Side-chain changes in a minibinder against a staphylococcal nucleotidase

The target is the putative 5'(3')-deoxyribonucleotidase of Staphylococcus epidermidis: MTRQRIAIDMDEVLADTLGAVVKAVNERADLNIKMESLNGKKLKHMIPEHEGLVMDILKEPGFFRNLDVMPHAQEVVKQLNEHYDIYIATAAMDVPTSFHDKYEWLLEYFPFLDPQHFVFCGRKNIILADYLIDDNPKQLEIFEGKSIMFTASHNVYEHRFERVSGWRDVKNYFNSIEK

The starting minibinder has 79 residues: SKEKVPVTKEEAKKFFEENKGDLAPKFEEQIDDFIDWYVNAPNEELTEEDLDSYVKMLIKQYDIQLGLFVKKFLEKYYQ

Backbone model:
């Protein structure tokens, strides 16, 4: 029996990275950025004068190690792991100092996954998988399997891909196709 | 007083392909991000101050030539 493969992004899919960045920027720069103001936008376009601070936050030891897990992600990924081969694919090359933190974060919160299936890369189209769950339209458009867009602030107006709004929607999607 | 001259994503992409010269390939994502943002943003949501800040950010955080290429684009399309 050949199990299908699901590649799953980390940032904005398993981990609440944007929430942590916005909180840190608000605290350090004395700002009051609201998450809803980011709909269809990126921080680098809204507050380019603080991009240096954002990059410094991303490079801090422990930043990625202490991210919150997305709601229901652990339970749904564990259930999917019973029927699919799960790979974690993170586009981490812009912040190579994050690799160790991301590895340890995955081990702590997803201990039922095989670490040999963690992929730290740039372009995800080199990953041979049947499904990709990712927030980034640029990764989804080059992926050769089924692209599933996980809702994030920057992609709320994107319409090209099958959309899921959270891990409960991911569960429902895969339940609907299991027969 | 300044506002966007109409430009499509294809036209903006062509501008950068013709003008990027020796710019390192690793900055292609930043050009794509800029094009997507600039082309899609309503005129009333773009200010000269925001675009100047963006160019300064590119120069400081990424690459001087990348920032200058974006500035050259704005000289043509944001008047």
């Amino acid at each position: 029996m050949t199990r299908q493969r699901i590649a799953i992004d980390m940032d904005e899919v398993l981990a609440d990275t944007l929430g942590a960045v916005v909180k840190a920027v608000n605290e350090r720069a004395d700002l009051n950025i609201k998450m809803e103001s980011l709909n269809g936008k990126k921080l680098k376009h809204m507050i380019p004068e603080h991009e240096g601070l954002v990059m410094d936050i991303l490079k801090e030891p422990g930043f990625f190690r202490n991210l919150d897990v997305m709601p229901h992600a652990q339970e749904v990924v564990k259930q999917l792991n019973e029927h699919y081969d799960i790979y974690i694919a993170t586009a981490a090359m812009d912040v190579p100092t994050s690799f160790h933190d991301k590895y340890e974060w995955l081990l702590e919160y997803f201990p039922f996954l095989d670490p040999q299936h963690f992929v730290f890369c740039g372009r995800k189209n080199i990953i041979l998988a049947d499904y990709l769950i990712d927030d980034n339209p640029k990764q989804l458009e080059i992926f050769e399997g089924k692209s599933i867009m996980f809702t994030a602030s920057h992609n709320v107006y994107e319409h090209r891909f099958e959309r899921v709004s959270g891990w409960r929607d991911v569960k429902n999607y895969f339940n609907s196709i299991e027969k | 007083s300044k506002e966007k001259v109409p430009v499509t994503k294809e036209e903006a992409k062509k501008f950068f392909e013709e003008n990027k010269g020796d710019l390192a390939p690793k900055f292609e994502e930043q050009i794509d991000d800029f094009i997507d943002w600039y082309v899609n943003a309503p005129n009333e949501e773009l200010t000269e101050e925001d675009l100047d800040s963006y160019v300064k950010m590119l120069i400081k955080q990424y690459d001087i030539q990348l920032g200058l290429f974006v500035k050259k684009f704005l000289e043509k399309y944001y008047q």

The target site offers positive charge at K41, K42, K44 and K138, and packing surfaces at H45, P48, G52, M55 and Y157. The binder meets it mainly with helices 2 and 3. All structures and binding effects described here are computed, not measured in a laboratory. Each mutant is made from, and compared with, the best binder so far, called the current lead.

The first mutant combines K26→E and Q30→E in helix 2 with I59→M in helix 3. Only Q30 has a steady contact, a hydrogen bond to target K44. The modelled interaction gets much weaker. No reliable binding arrangement emerges, although acids might seem suited to this site.

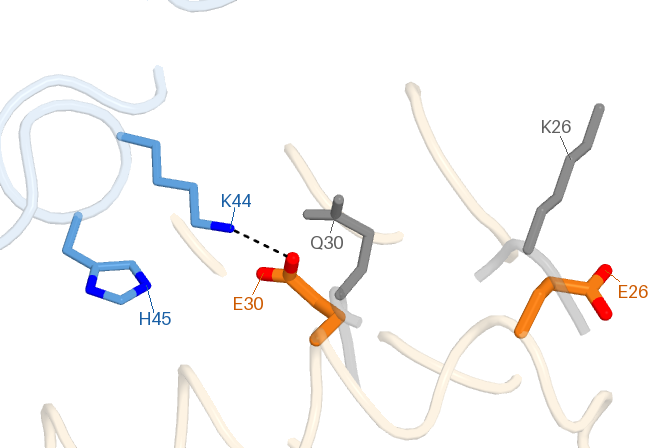
Q30→E and K26→E near target K44 and H45, with old side chains gray, new ones orange and target residues blue. Here and below, any dashes link polar atoms that lie close in one sampled model; the text follows the consensus of the predictions, so the two can differ.

Next, Q30→E alters the partner of target K44 again, alongside V39→L, at a helix 2 position without lasting contact. The pair is predicted to be strongly deleterious. The binder cannot be placed with confidence, and the contacts do not explain why.

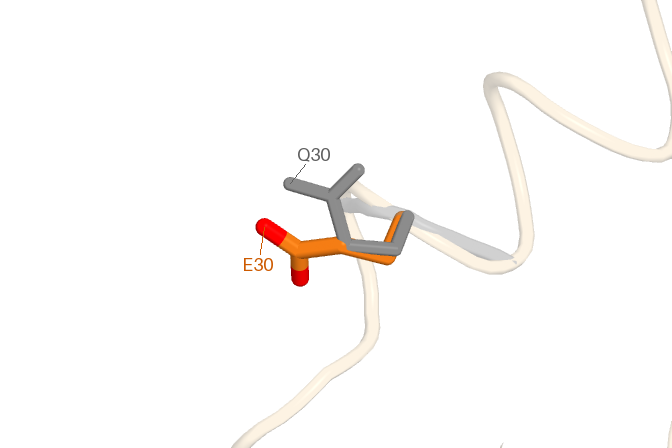
Q30→E, with the old binder overlaid on the new pose.

Y54→H changes a helix 3 ring resting against target H45 and P48, while L23→V and D63→S change loop residues with no steady partner. Predicted binding falls sharply, leaving no trustworthy pose. The smaller histidine may cover this patch poorly, though its effect is not isolated.

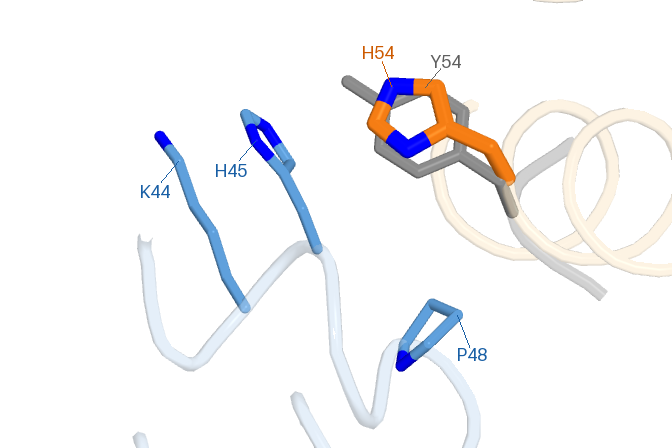
Y54→H beside target K44, H45 and P48.

E29→D, S53→V and M57→H follow. In helix 3, M57 lies against target P48 and E51, and S53 grazes that proline; E29 holds no steady contact. The modelled interaction becomes far weaker and its geometry uncertain. Histidine may be a poor substitute for methionine's flexible, nonpolar chain.

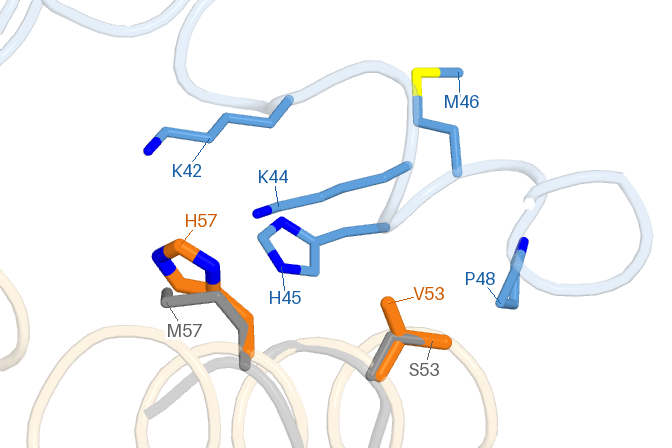
M57→H and S53→V near target K42, K44, H45, M46 and P48, with the old binder overlaid on the new pose.

Another mutant carries Q30→D, D36→Q and D50→Y. The original residues respectively hydrogen-bond to target K44, form a salt bridge with target K138 and brush target P48. The set is predicted to be highly deleterious, with no dependable pose. Losing the charge pair or adding a bulky ring could contribute.

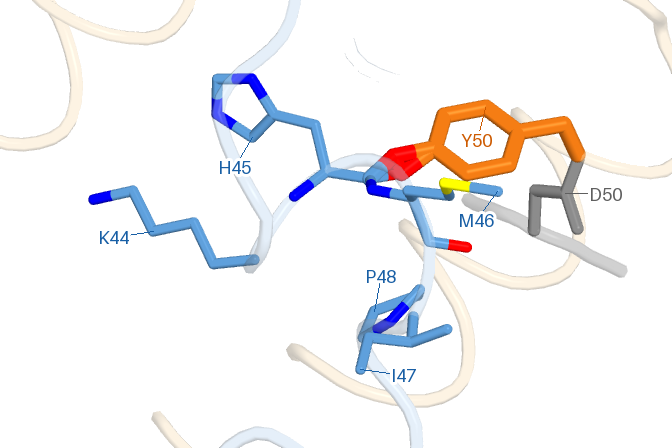
D50→Y with target K44, H45, M46, I47 and P48.

W37→I and Q61→T replace a helix 2 residue lying against target H45 and a helix 3 residue lying against target G52. Modelled binding is much weaker, and the binder's placement is unresolved. These shorter, branched side chains may not reach the same surfaces.

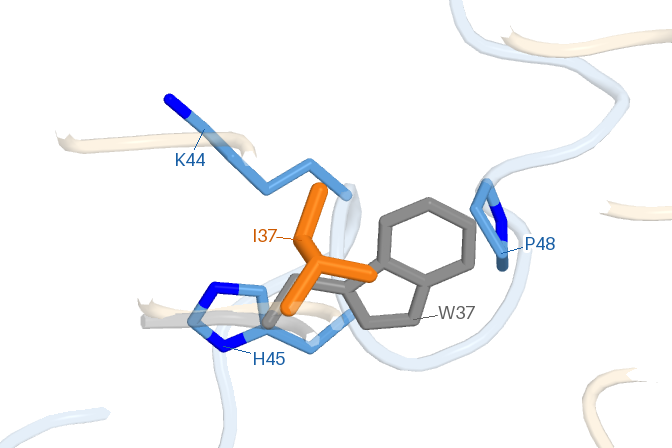
W37→I near target K44, H45 and P48, with the old binder overlaid on the new pose.

W37→Q replaces the ring on target H45, while E45→W changes a binder loop residue that skims target K41. The prediction is strongly deleterious, without a credible pose. Glutamine probably cannot supply tryptophan's broad packing face.

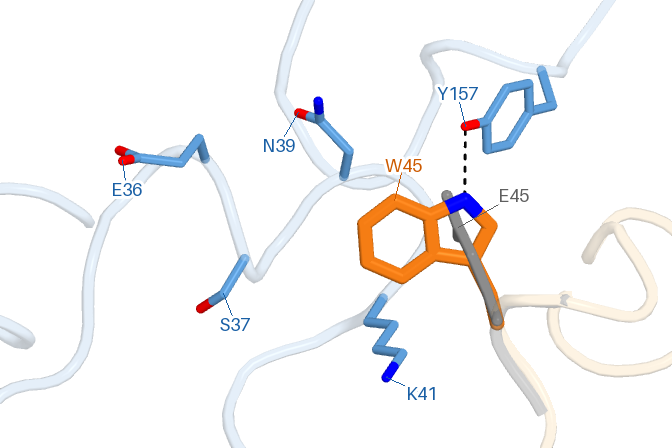
E45→W near target E36, S37, N39, K41 and Y157, with the old binder overlaid on the new pose.

F27→Y, D36→M and Q61→Y come together. F27 has no steady partner, D36 pairs with target K138, and Q61 touches target G52. The combination is predicted to be neutral. The binder shifts, and Y61 meets target M55, D56 and K59, hydrogen-bonding to the aspartate, while Y27 and M36 stay unengaged. Binder W37 moves from target H45 to P48 and E49, and the lysine contacts rearrange. Gains and losses plausibly cancel.

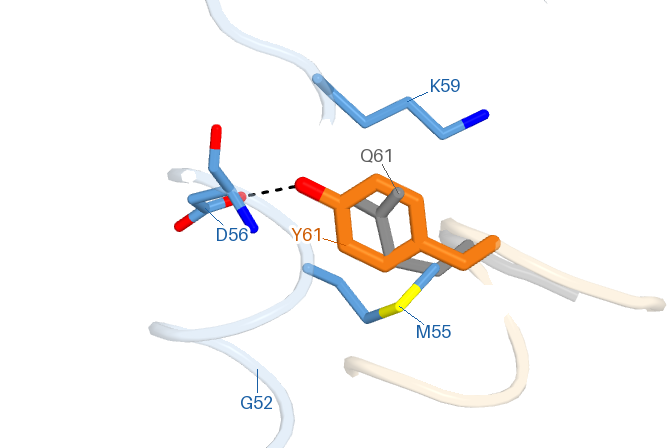
Q61→Y with target G52, M55, D56 and K59, with the old binder overlaid on the new pose.

E29→D shortens an unengaged acid, and W37→Y changes the ring against target H45. The modelled interaction weakens greatly, with no reliable placement. An aromatic residue at 37 may not suffice, although E29→D could share responsibility.

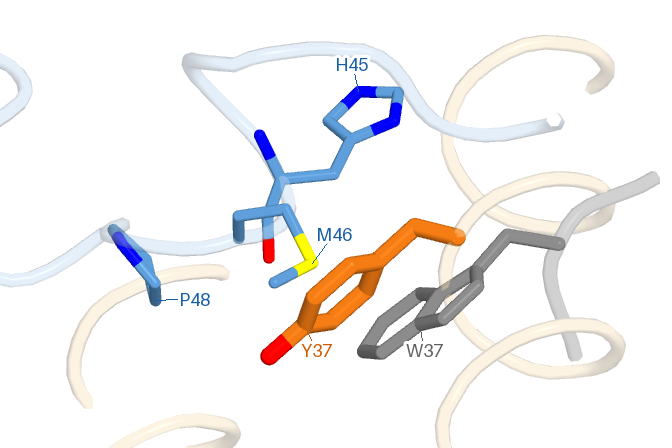
W37→Y beside target H45, M46 and P48.

Q30→E and W37→F alter the partners of target K44 and H45, joined by L68→K at a noncontacting helix 4 position. Predicted binding is about unchanged, so the starting design remains the current lead. E30 forms a salt bridge with target K44 and F37 stays against target H45, but binder Y62 loses its hydrogen bond to target E51. Both E30 and F37 thus appear tolerable in this combination.

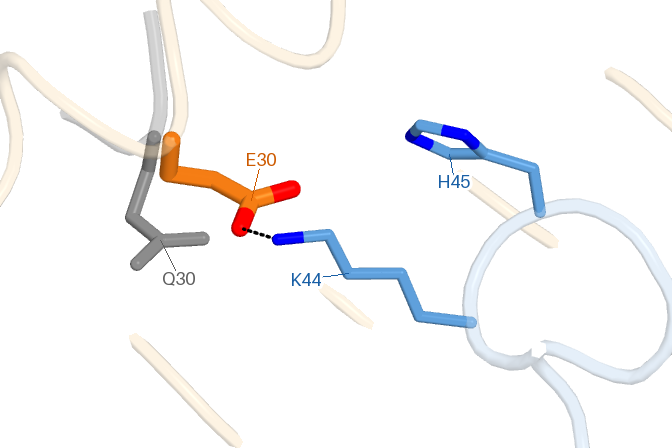
Q30→E beside target K44 and H45.

K26→Q, at a position without steady contact, accompanies Q61→Y, over target G52. The modelled interaction gets stronger, and this mutant becomes the current lead. Y61 spreads across target E51, G52 and M55, and neighbouring Y62 gains packing against target E51 and M55. Glycine's lack of a side chain probably leaves room for a ring. Since Q26 stays unengaged, Y61 is the likelier contributor.

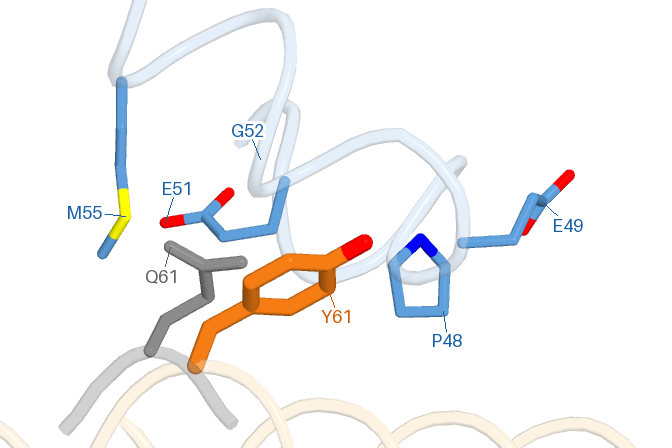
Q61→Y with target P48, E49, E51, G52 and M55.

D36→M, N40→H and D50→L are then combined. D36 forms a salt bridge with target K138, whereas N40 in helix 2 and D50 in helix 3 have no lasting contact in this lead. The mutant is predicted to be strongly beneficial, and all three mutations carry forward. L50 settles against target P48, and H40 against target Y157, which M36 grazes. Binder E28 now pairs with target K138, and E29 hydrogen-bonds to target N136. The gain may come from adding packing while another acid serves the lysine, but no single mutation can be credited.

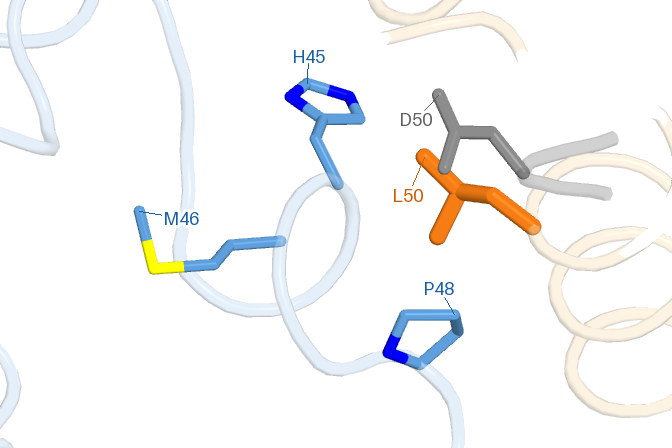
D50→L beside target H45, M46 and P48.

W37→Y, H40→L and E45→Q change the residues that respectively touch target H45, touch target Y157 and pair with target K41. Predicted binding drops steeply. Y37 contacts target G40, K41, K42 and H45 and hydrogen-bonds to target H154, but L40 and Q45 disengage. Binder E28 and E29 also lose their hold on target K138 and N136. A well-connected new residue apparently cannot offset the losses around it.

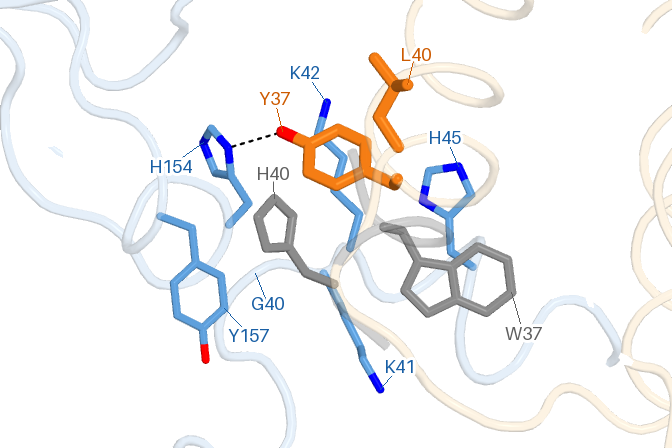
W37→Y and H40→L with target G40, K41, K42, H45, H154 and Y157.

W37→F, H40→D and Y61→F alter the rings on target H45, Y157 and the G52 patch, respectively. The modelled interaction gets weaker. Both phenylalanines preserve their predecessors' contacts, but D40 leaves target Y157, and binder E28 and E29 again release target K138 and N136. This suggests position 40 as the cause, without isolating it.

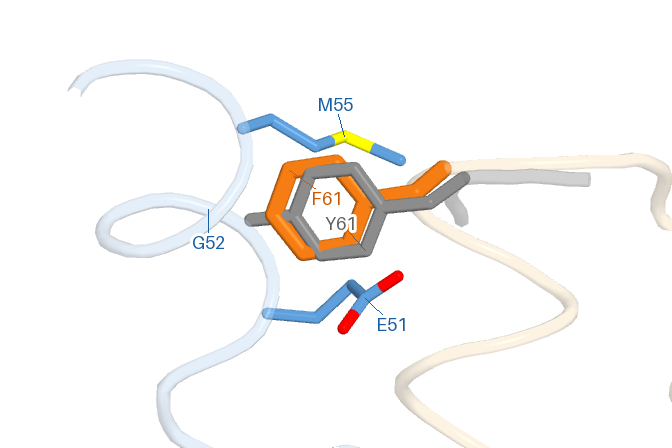
Y61→F against target E51, G52 and M55.

In helix 2, F34→N replaces a residue only lightly touching target H45, and H40→I replaces the partner of target Y157. Together they are predicted to be severely deleterious, with no convincing pose. Isoleucine may not reproduce histidine's ring contact, and losing F34 might disturb the binder's own packing.

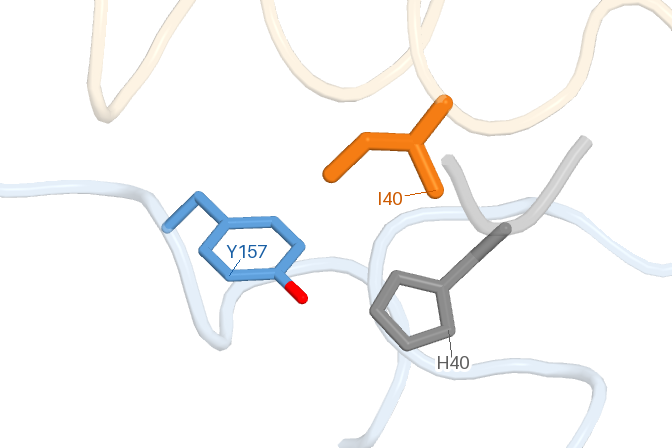
H40→I near target Y157, with the old binder overlaid on the new pose.

K9→E, at an unengaged helix 1 position, comes with E28→Q and E29→Q. E28 pairs with target K138, while E29 leans on that lysine and hydrogen-bonds to target N136. The predicted effect is neutral, and the current lead stays. Q28 still touches target K138, Q29 keeps the hydrogen bond, and E9 brushes target Y157. Glutamine seems able to do much of these acids' work.

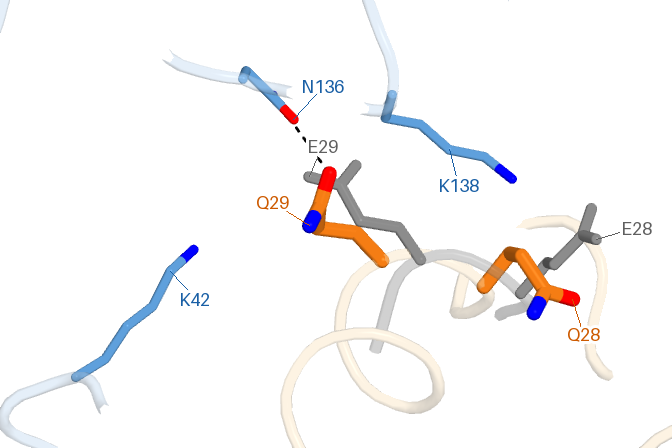
E28→Q and E29→Q with target K42, N136 and K138.

K13→E in helix 1 is combined with E28→Q and Q30→E. In the current lead, E28 pairs with target K138, and neither K13 nor Q30 has a steady partner. The modelled interaction strengthens, and these mutations are kept. E30 forms a salt bridge with target K44, Q28 only skims target K138, and E13 stays unengaged. Binder E29 gains a salt bridge to target K42, and Y62 a hydrogen bond to target K44. Better charge pairing is a plausible reason, though the earlier Q30→E mutants suggest that any benefit depends on context.

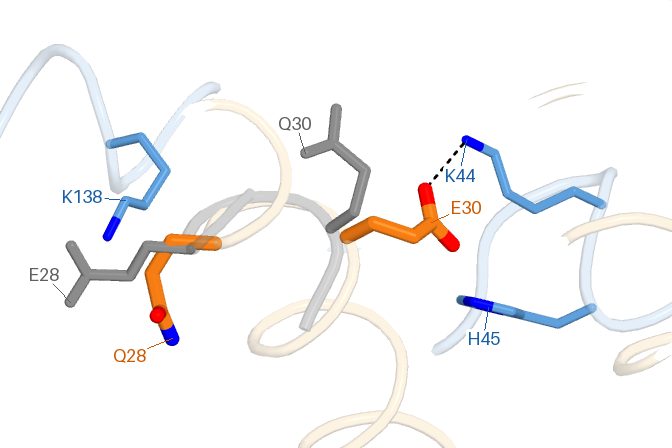
Q30→E and E28→Q with target K44, H45 and K138.

This mutant is the best overall, with far stronger predicted binding than the start and a confidently modelled interface. It carries K13→E, K26→Q, E28→Q, Q30→E, D36→M, N40→H, D50→L and Q61→Y: SKEKVPVTKEEAEKFFEENKGDLAPQFQEEIDDFIMWYVHAPNEELTEELLDSYVKMLIKYYDIQLGLFVKKFLEKYYQ

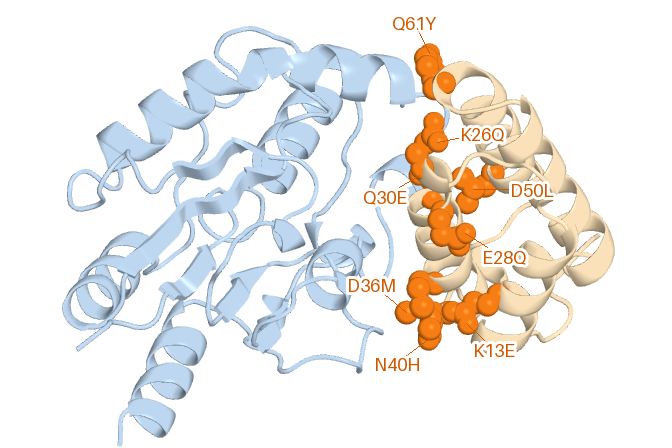
The final complex, with the target pale blue, the binder pale orange and side chains that differ from the start as orange spheres.

The predictions favor a binder that meets this target's lysines with acids: E29 and D33 for target K42, E30 for target K44, D32 for target K138 and E45 for target K41. Around these they favor broad packing. In helix 2, W37 covers target K41 and H45, while M36 and H40 meet target Y157. In helix 3, L50, Y54 and M57 gather around target P48, and Y61 and Y62 cover target E51 and M55.

The predictions argue against replacing H40, Y54 or M57, and against isoleucine, glutamine or tyrosine at binder position 37, where phenylalanine appears at best in a neutral mutant. Adding acids without regard to their surroundings is also unreliable. Because every mutant combines mutations, these preferences are best read as properties of the side chains working together.